# Side-chain changes in a minibinder against HofO

A helical tryptophan is the most distinctive residue at this site on HofO, a DNA utilization protein from Enterobacter. It lies beside a β-strand that offers both hydrophobic side chains and a backbone edge available for pairing.

Target sequence: MKATVPGRERPFSPLEFQAEGTRLVHWRPRQGGGELVLDAGWEQIPEVFSRLALRDVKVSAFTLAPEGSLLRLSVQLEQNDAN

Starting 68-residue binder: NSISFSEFIALLKEVAKDKPLTTENVIAALRERGGVRVDFEIESEEEEKAAAEKFEQLLEESRRRAAQ

Predicted structure:
């Protein structure tokens, strides 16, 4: 009963990005979107963007910078008006 | 200042010419700039999806070279 149709946009949740190899640094919500900040290795970066593309947000900009032995990815997100 | 997504991809391709795209190699490439900011020029779902696909392609090619 909890099956969903593949390919549909799902609600964005920052906690989804707290996983092995990807550390959620913070999520800073604001009107119409927010800022998602993660620390991750390069191998996880493309997957992050792939996951975001399947959610009801879009990326307007991002910053990628060295943070110790990892990369700090800061993503500016805007809420889709999909419906 | 910021760069376009195309310029960011070009930067990564230059890094990947001689070495795989590993966390260490990407960090080294970004260190001189202190990082990069990338602005998307077009606000479409299609462009965002295309960007993710280009990232996946670069990662896959880099992984293949590292396995040699």
């Amino acid at each position: 009963m909890k099956a969903t149709v593949p390919g549909r946009e799902r609600p964005f949740s920052p906690l989804e990005f707290q996983a092995e190899g990807t550390r959620l640094v913070h999520w800073r919500p604001r009107q119409g979107g927010g800022e998602l900040v993660l620390d991750a290795g390069w191998e996880q970066i493309p997957e992050v963007f792939s996951r975001l593309a399947l959610r009801d947000v879009k990326v307007s900009a991002f910053t990628l910078a060295p943070e110790g032995s990892l990369l700090r990815l800061s993503v500016q997100l805007e809420q889709n008006d999909a419906n | 200042n910021s760069i376009s997504f195309s310029e960011f991809i070009a930067l990564l391709k230059e890094v990947a010419k001689d070495k795989p795209l590993t966390t260490e190699n990407v960090i080294a490439a970004l260190r001189e700039r202190g990082g990069v900011r990338v602005d998307f020029e077009i606000e479409s779902e299609e462009e965002e999806k295309a960007a993710a696909e280009k990232f996946e392609q670069l990662l896959e090619e880099s992984r293949r070279r590292a396995a040699q």

All structures and outcomes here are computed predictions, unsupported by any affinity measurement.

Initially, binder Leu12, Leu21, Val26 and Phe55 surround target Trp42, while binder Val36, Val38 and Phe40 form backbone hydrogen bonds with target Leu64, Phe62 and Ser60, respectively. Every change is in the binder, and each mutant is compared with the parent, the best design so far.

## 1. Position 59

Phenylalanine in place of Leu59 is predicted to be tolerated. This third-helix residue keeps its contacts with target Glu43 and Pro46 and now reaches target Trp42. The added aromatic contact brings no clear benefit, so the parent stays.

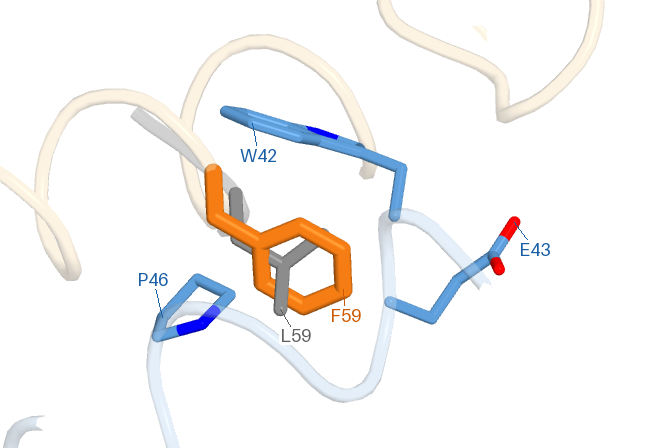
Phenylalanine (orange) in place of Leu59 (gray), with target Trp42, Glu43 and Pro46 (blue). Only one of the repeated predictions is pictured each time, with dashes for its possible hydrogen bonds; only those that persist from model to model count as bonds in the text.

## 2. Position 56

Valine in place of Glu56 leaves predicted binding about level and is not kept. From the third helix, glutamate rests against target Pro46 and hydrogen-bonds to target Ser50, whereas valine only grazes them. That hydrogen bond appears dispensable.

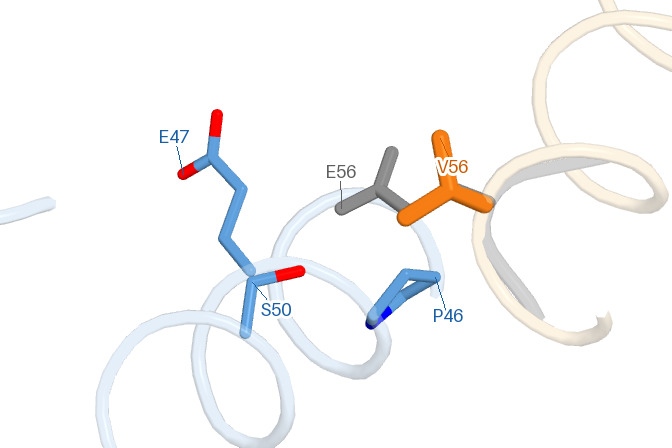
Valine in place of Glu56, near target Pro46, Glu47 and Ser50.

## 3. Position 37

Phenylalanine in place of Arg37 gives a predicted loss and is discarded. On the binder's pairing strand, arginine makes only glancing contact, while the ring lies against target Thr63 and Ala65. Contacts rearrange elsewhere, with binder Leu21 leaving target Trp42 and binder Leu30 leaving target Leu64, which may outweigh the new packing.

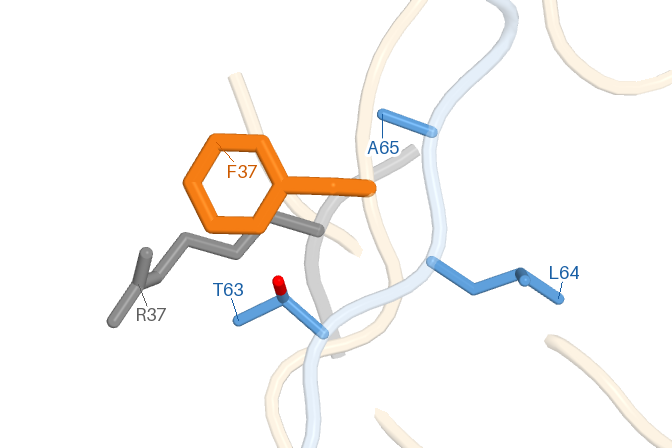
Phenylalanine in place of Arg37, with the old binder overlaid on the new pose beside target Thr63, Leu64 and Ala65.

## 4. Position 21

With asparagine in place of Leu21, the mutant is predicted to bind more weakly. This loop residue still touches target Trp42 and adds a hydrogen bond to it through the binder backbone. A polar amide probably covers the indole less well than leucine, which is retained.

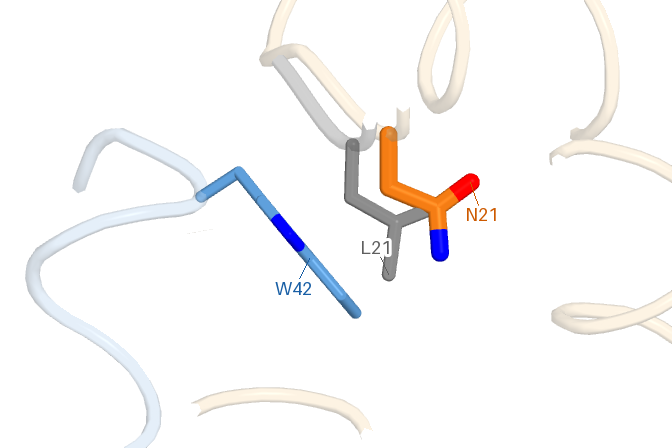
Asparagine in place of Leu21, beside target Trp42.

## 5. Position 40

Threonine in place of Phe40 is predicted to be neutral, leaving the parent unchanged. The strand keeps its backbone bond to target Ser60 and its contact with target Phe62. Packing against target Val59 gives way to hydrogen bonds with the backbone of target Val59 and Ser60, which may compensate for the missing ring.

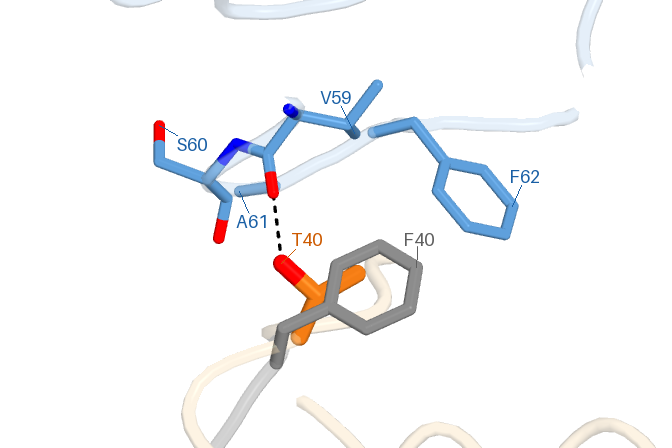
Threonine in place of Phe40, along target Val59 to Phe62.

## 6. Position 12

Tyrosine in place of Leu12 is predicted to be damaging and is dropped. Leucine reaches target Trp42 from the first helix, but tyrosine finds no lasting contact with the target. Although binder Phe8 now meets the tryptophan, the larger, more polar side chain seems a poor fit for leucine's space.

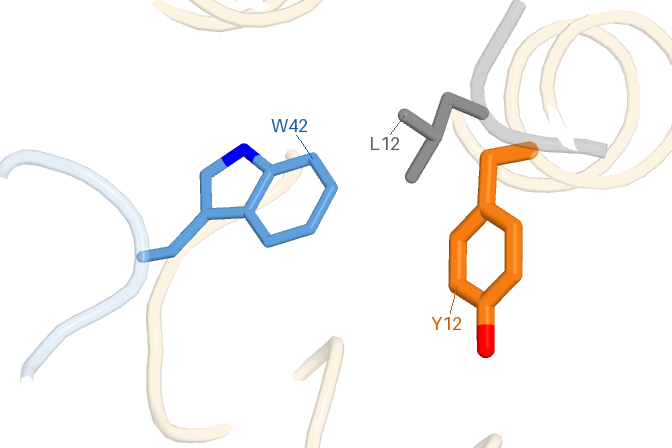
Tyrosine in place of Leu12, shown with target Trp42.

## 7. Position 38

Methionine in place of Val38 brings a predicted loss, so valine stays. The strand residue preserves its backbone bond and packing with target Phe62 and extends to target Leu64. Meanwhile, binder Phe8 exchanges target Phe62 for Trp42, and binder Phe40 loses packing against target Ser60. A long, flexible side chain may support this strand less well than β-branched valine.

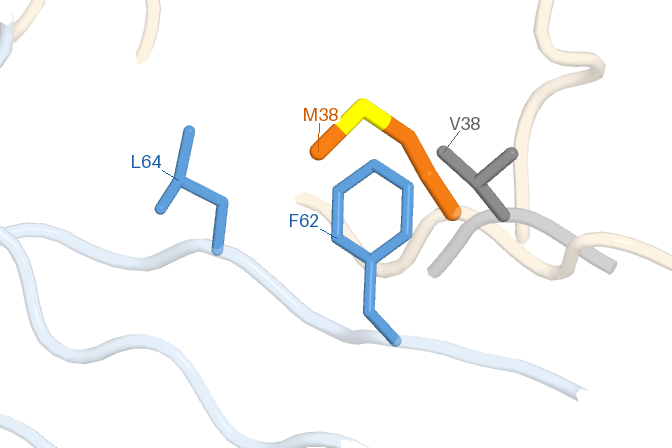
Methionine in place of Val38, beside target Phe62 and Leu64.

## 8. Position 30

Isoleucine in place of Leu30 weakens predicted binding and is set aside. Both isomers contact target Leu64 and Pro66, so the local contacts do not explain the result. Branching nearer the backbone may suit the binder's second helix less well.

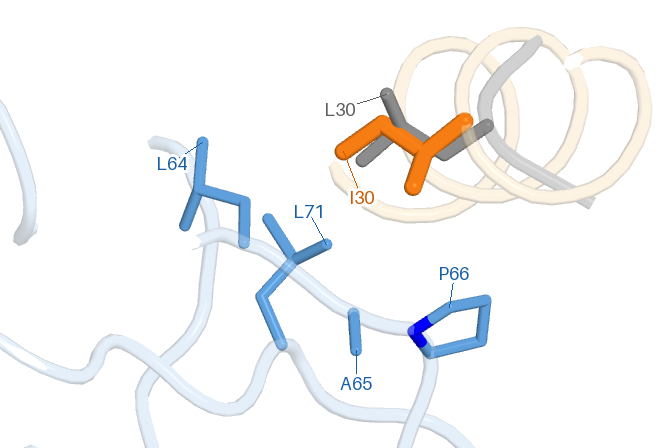
Isoleucine in place of Leu30, among target Leu64, Ala65, Pro66 and Leu71.

## 9. Position 39

Tyrosine in place of Asp39 is predicted to be tolerated but is not adopted. Aspartate hardly reaches the target from the strand, whereas tyrosine covers target Ala61 and Thr63. Losses elsewhere, including the backbone bond between binder Val36 and target Leu64, may cancel the benefit.

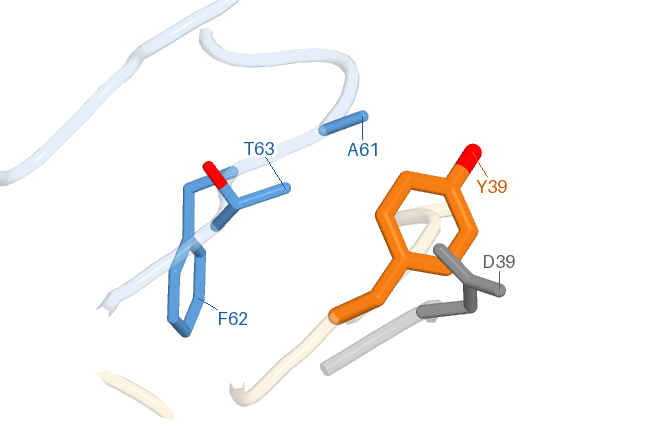
Tyrosine in place of Asp39, with the old binder overlaid on the new pose beside target Ala61, Phe62 and Thr63.

## 10. Position 52

Leucine in place of Ala52 makes little predicted difference, and alanine remains. The residue keeps target Phe49 as a partner but loses target Ser50. This part of the third helix seems to accommodate extra bulk without profiting from it.

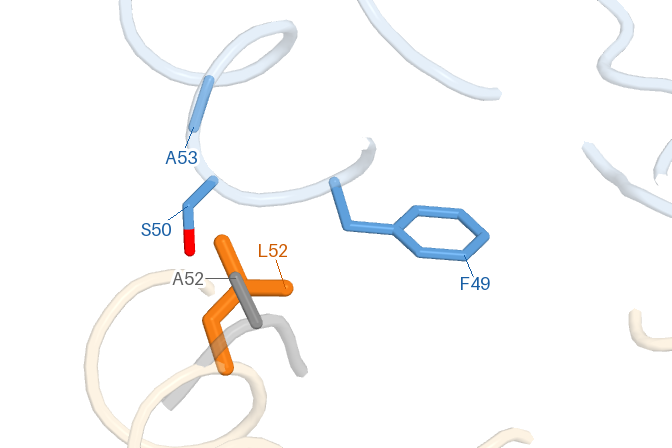
Leucine in place of Ala52, near target Phe49, Ser50 and Ala53.

## 11. Position 45

Proline in place of Glu45 yields neither a predicted gain nor a loss, and the parent stands. Early in the third helix, glutamate lies near the similarly charged target Glu9, while proline has no persistent target partner. The repulsion is perhaps too weak for its removal to matter.

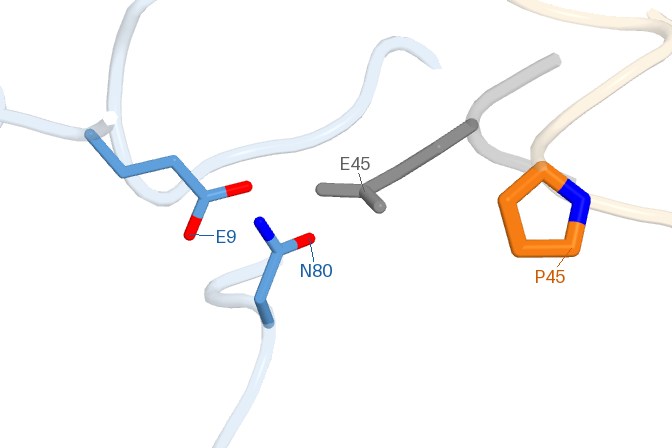
Proline in place of Glu45, shown with target Glu9 and Asn80.

## 12. Position 43

Tyrosine in place of binder Glu43 is predicted to be neutral and is not carried forward. Glutamate makes no stable target contact from this loop, and tyrosine merely brushes target Lys58, consistent with a peripheral position.

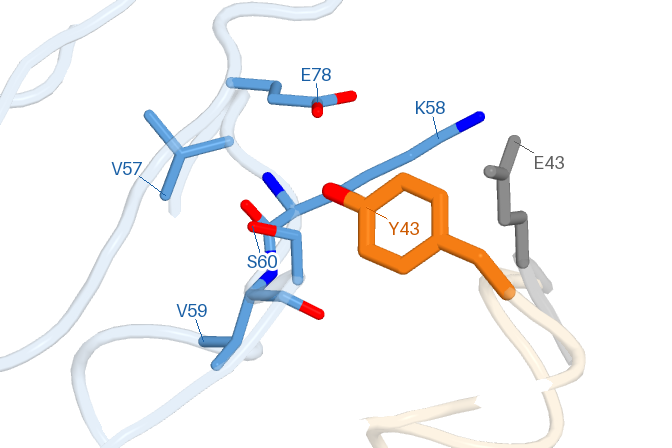
Tyrosine in place of binder Glu43, near target Val57 to Ser60 and Glu78.

## 13. Positions 12, 27, 30 and 35

Tyrosine in place of Leu12, valine in place of Ile27, phenylalanine in place of Leu30 and alanine in place of Gly35 together give a predicted loss. None is kept.

Tyrosine again loses target Trp42. In the second helix, the shorter valine holds target Leu71 but gives up target Pro66, Ser69 and Leu70, while phenylalanine trades target Leu64 for Leu71. The loop alanine has no steady partner, and the backbone bonds from binder Val36 and Val38 to the target strand disappear. The tyrosine is unfavorable alone, but its share of this result cannot be separated.

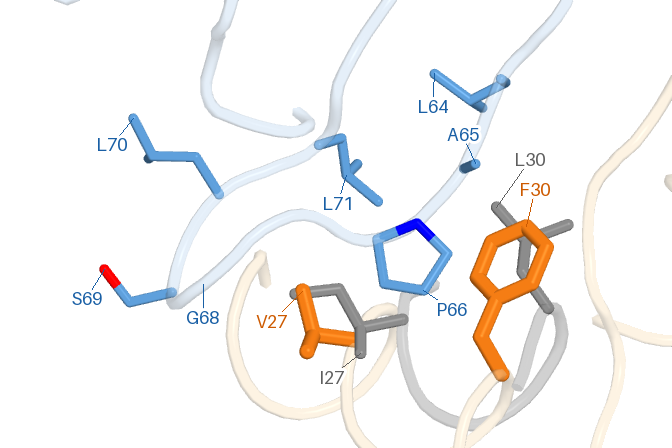
Valine in place of Ile27 and phenylalanine in place of Leu30, near target Leu64, Pro66, Ser69, Leu70 and Leu71.

## 14. Positions 30, 37, 45 and 55

This mutant has tyrosine in place of Leu30, lysine in place of Arg37, tyrosine in place of Glu45 and alanine in place of Phe55. The predicted loss is large, and the parent is retained.

The binder cannot be placed reliably on the target, so its new contacts are unknown. In the parent, binder Phe55 lies against target Trp42, Pro46 and Phe49, and binder Leu30 against target Leu64 and Pro66. Removing the first side chain's ring while enlarging the second could disrupt both hydrophobic patches, although no individual change can be blamed.

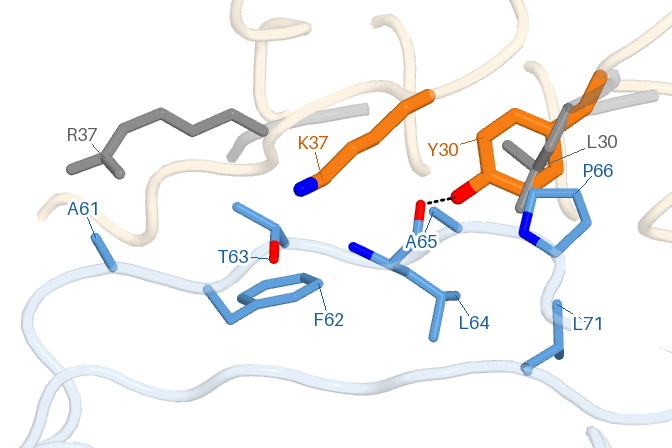
Tyrosine in place of Leu30 and lysine in place of Arg37, shown with target Ala61 to Pro66 and Leu71.

## 15. Position 59

Valine in place of Leu59 is predicted to be advantageous, and this mutant becomes the parent. Valine retains target Glu43 and Pro46 and adds target Trp42. Phenylalanine reaches the same residues without benefit, so the compact shape may matter more than the added contact.

Elsewhere, binder Phe8 moves from target Phe62 to Trp42, the backbone of binder Leu21 hydrogen-bonds to that tryptophan, and binder Arg31 bonds to the backbone of target Gly68. The strand pairing also shifts: binder Val36 releases target Leu64, and binder Phe40 now pairs with target Phe62. A smaller side chain may let the binder settle differently, though some of these rearrangements also occur in mutants with no predicted gain.

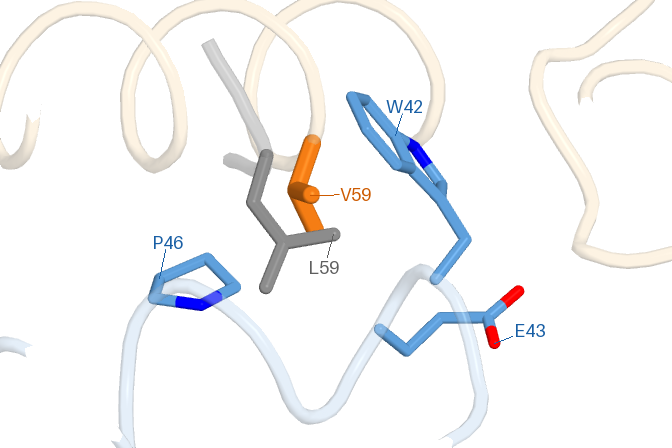
Valine in place of Leu59, beside target Trp42, Glu43 and Pro46.

## 16. Positions 22, 40, 55 and 59

With lysine in place of Thr22, aspartate in place of Phe40, methionine in place of Phe55 and tyrosine in place of binder Val59, the mutant is predicted to bind more weakly. It is discarded.

The binder shifts on the target. Aspartate loses both the packing and the backbone bond with target Phe62. Methionine contacts target Pro46 and Phe49 but lacks the ring's contacts with target Trp42, Ile45 and Phe62. Tyrosine loses target Pro46, and loop position 22 remains marginal. Reduced aromatic cover of the hydrophobic surface is a plausible cause, but these changes are not tested separately.

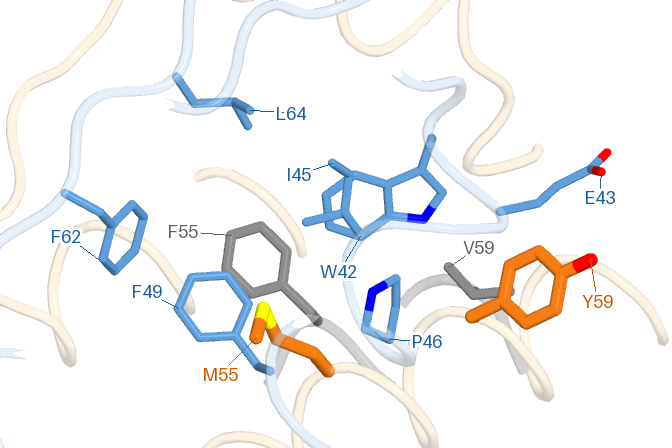
Methionine in place of Phe55 and tyrosine in place of binder Val59, near target Trp42, Ile45, Pro46, Phe49 and Phe62.

## 17. Positions 37, 39, 41 and 65

With glutamate in place of Arg37, valine in place of Asp39, arginine in place of Glu41 and leucine in place of Arg65, the mutant is predicted to bind more tightly. All four changes are carried forward.

On the strand, glutamate preserves packing against target Thr63 and Ala65 and adds a hydrogen bond to the threonine. Valine, well suited to β-structure, sits against the same threonine, which aspartate only skims. Binder Arg41 scarcely reaches the target, binder Leu65 in the third helix has no sustained contact, and binder Leu21 loses its backbone bond to target Trp42. A better fit around target Thr63 is a likely explanation, although the credit belongs to the set.

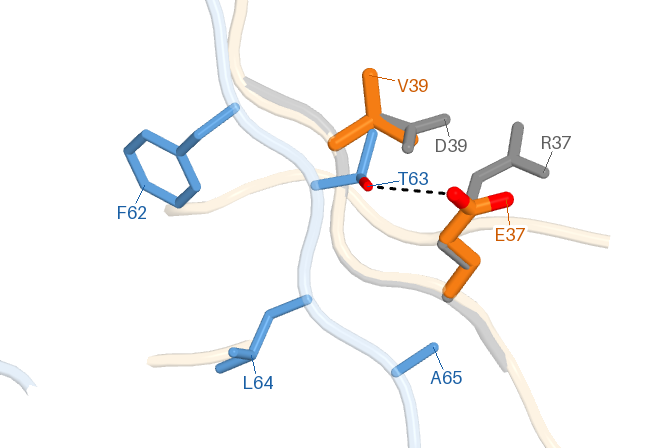
Glutamate in place of Arg37 and valine in place of Asp39, along target Phe62 to Ala65.

## The resulting design and what HofO favors

Mutant 17 is the best design overall. It combines binder Glu37, Val39, Arg41, Val59 and Leu65, with a large predicted gain over the start and a confidently modelled interface.

Final sequence: NSISFSEFIALLKEVAKDKPLTTENVIAALRERGGVEVVFRIESEEEEKAAAEKFEQLVEESRRLAAQ

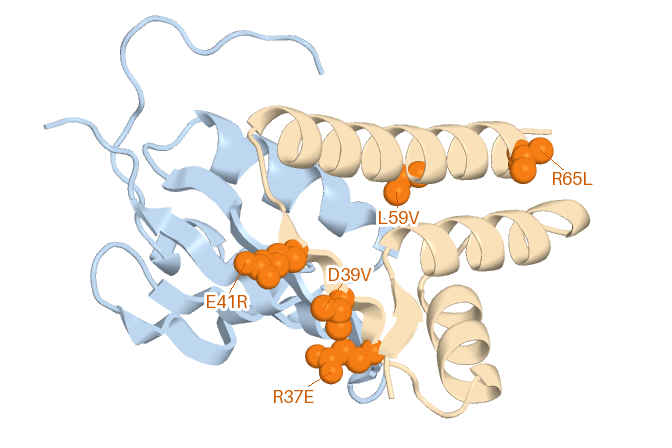
The final complex, with the target pale blue, the binder pale orange and side chains that differ from the start as orange spheres.

The predictions favor a hydrophobic enclosure for target Trp42, supplied by binder Phe8, Leu12, Leu21, Val26, Phe55, Leu58 and Val59. Among the residues tried, leucine is preferred at positions 12 and 21 and compact valine at 59. The ring of binder Phe55 also spans target Ile45, Phe49 and Phe62, while binder Ile27 and Leu30 cover target Pro66.

They also favor a paired strand, with binder Val38, Phe40 and Ile42 bonded to the backbone of target Leu64, Phe62 and Ser60. A hydrogen-bond acceptor at binder position 37 and a small branched side chain at 39 appear to suit target Thr63, at least in combination.

The substitutions tried at binder positions 43, 45, 52 and 56 offer little predicted benefit. The models argue against polar replacements for the leucines at 12 and 21, isoleucine at 30, phenylalanine at 37, methionine at 38, and combinations that remove the ring at 55.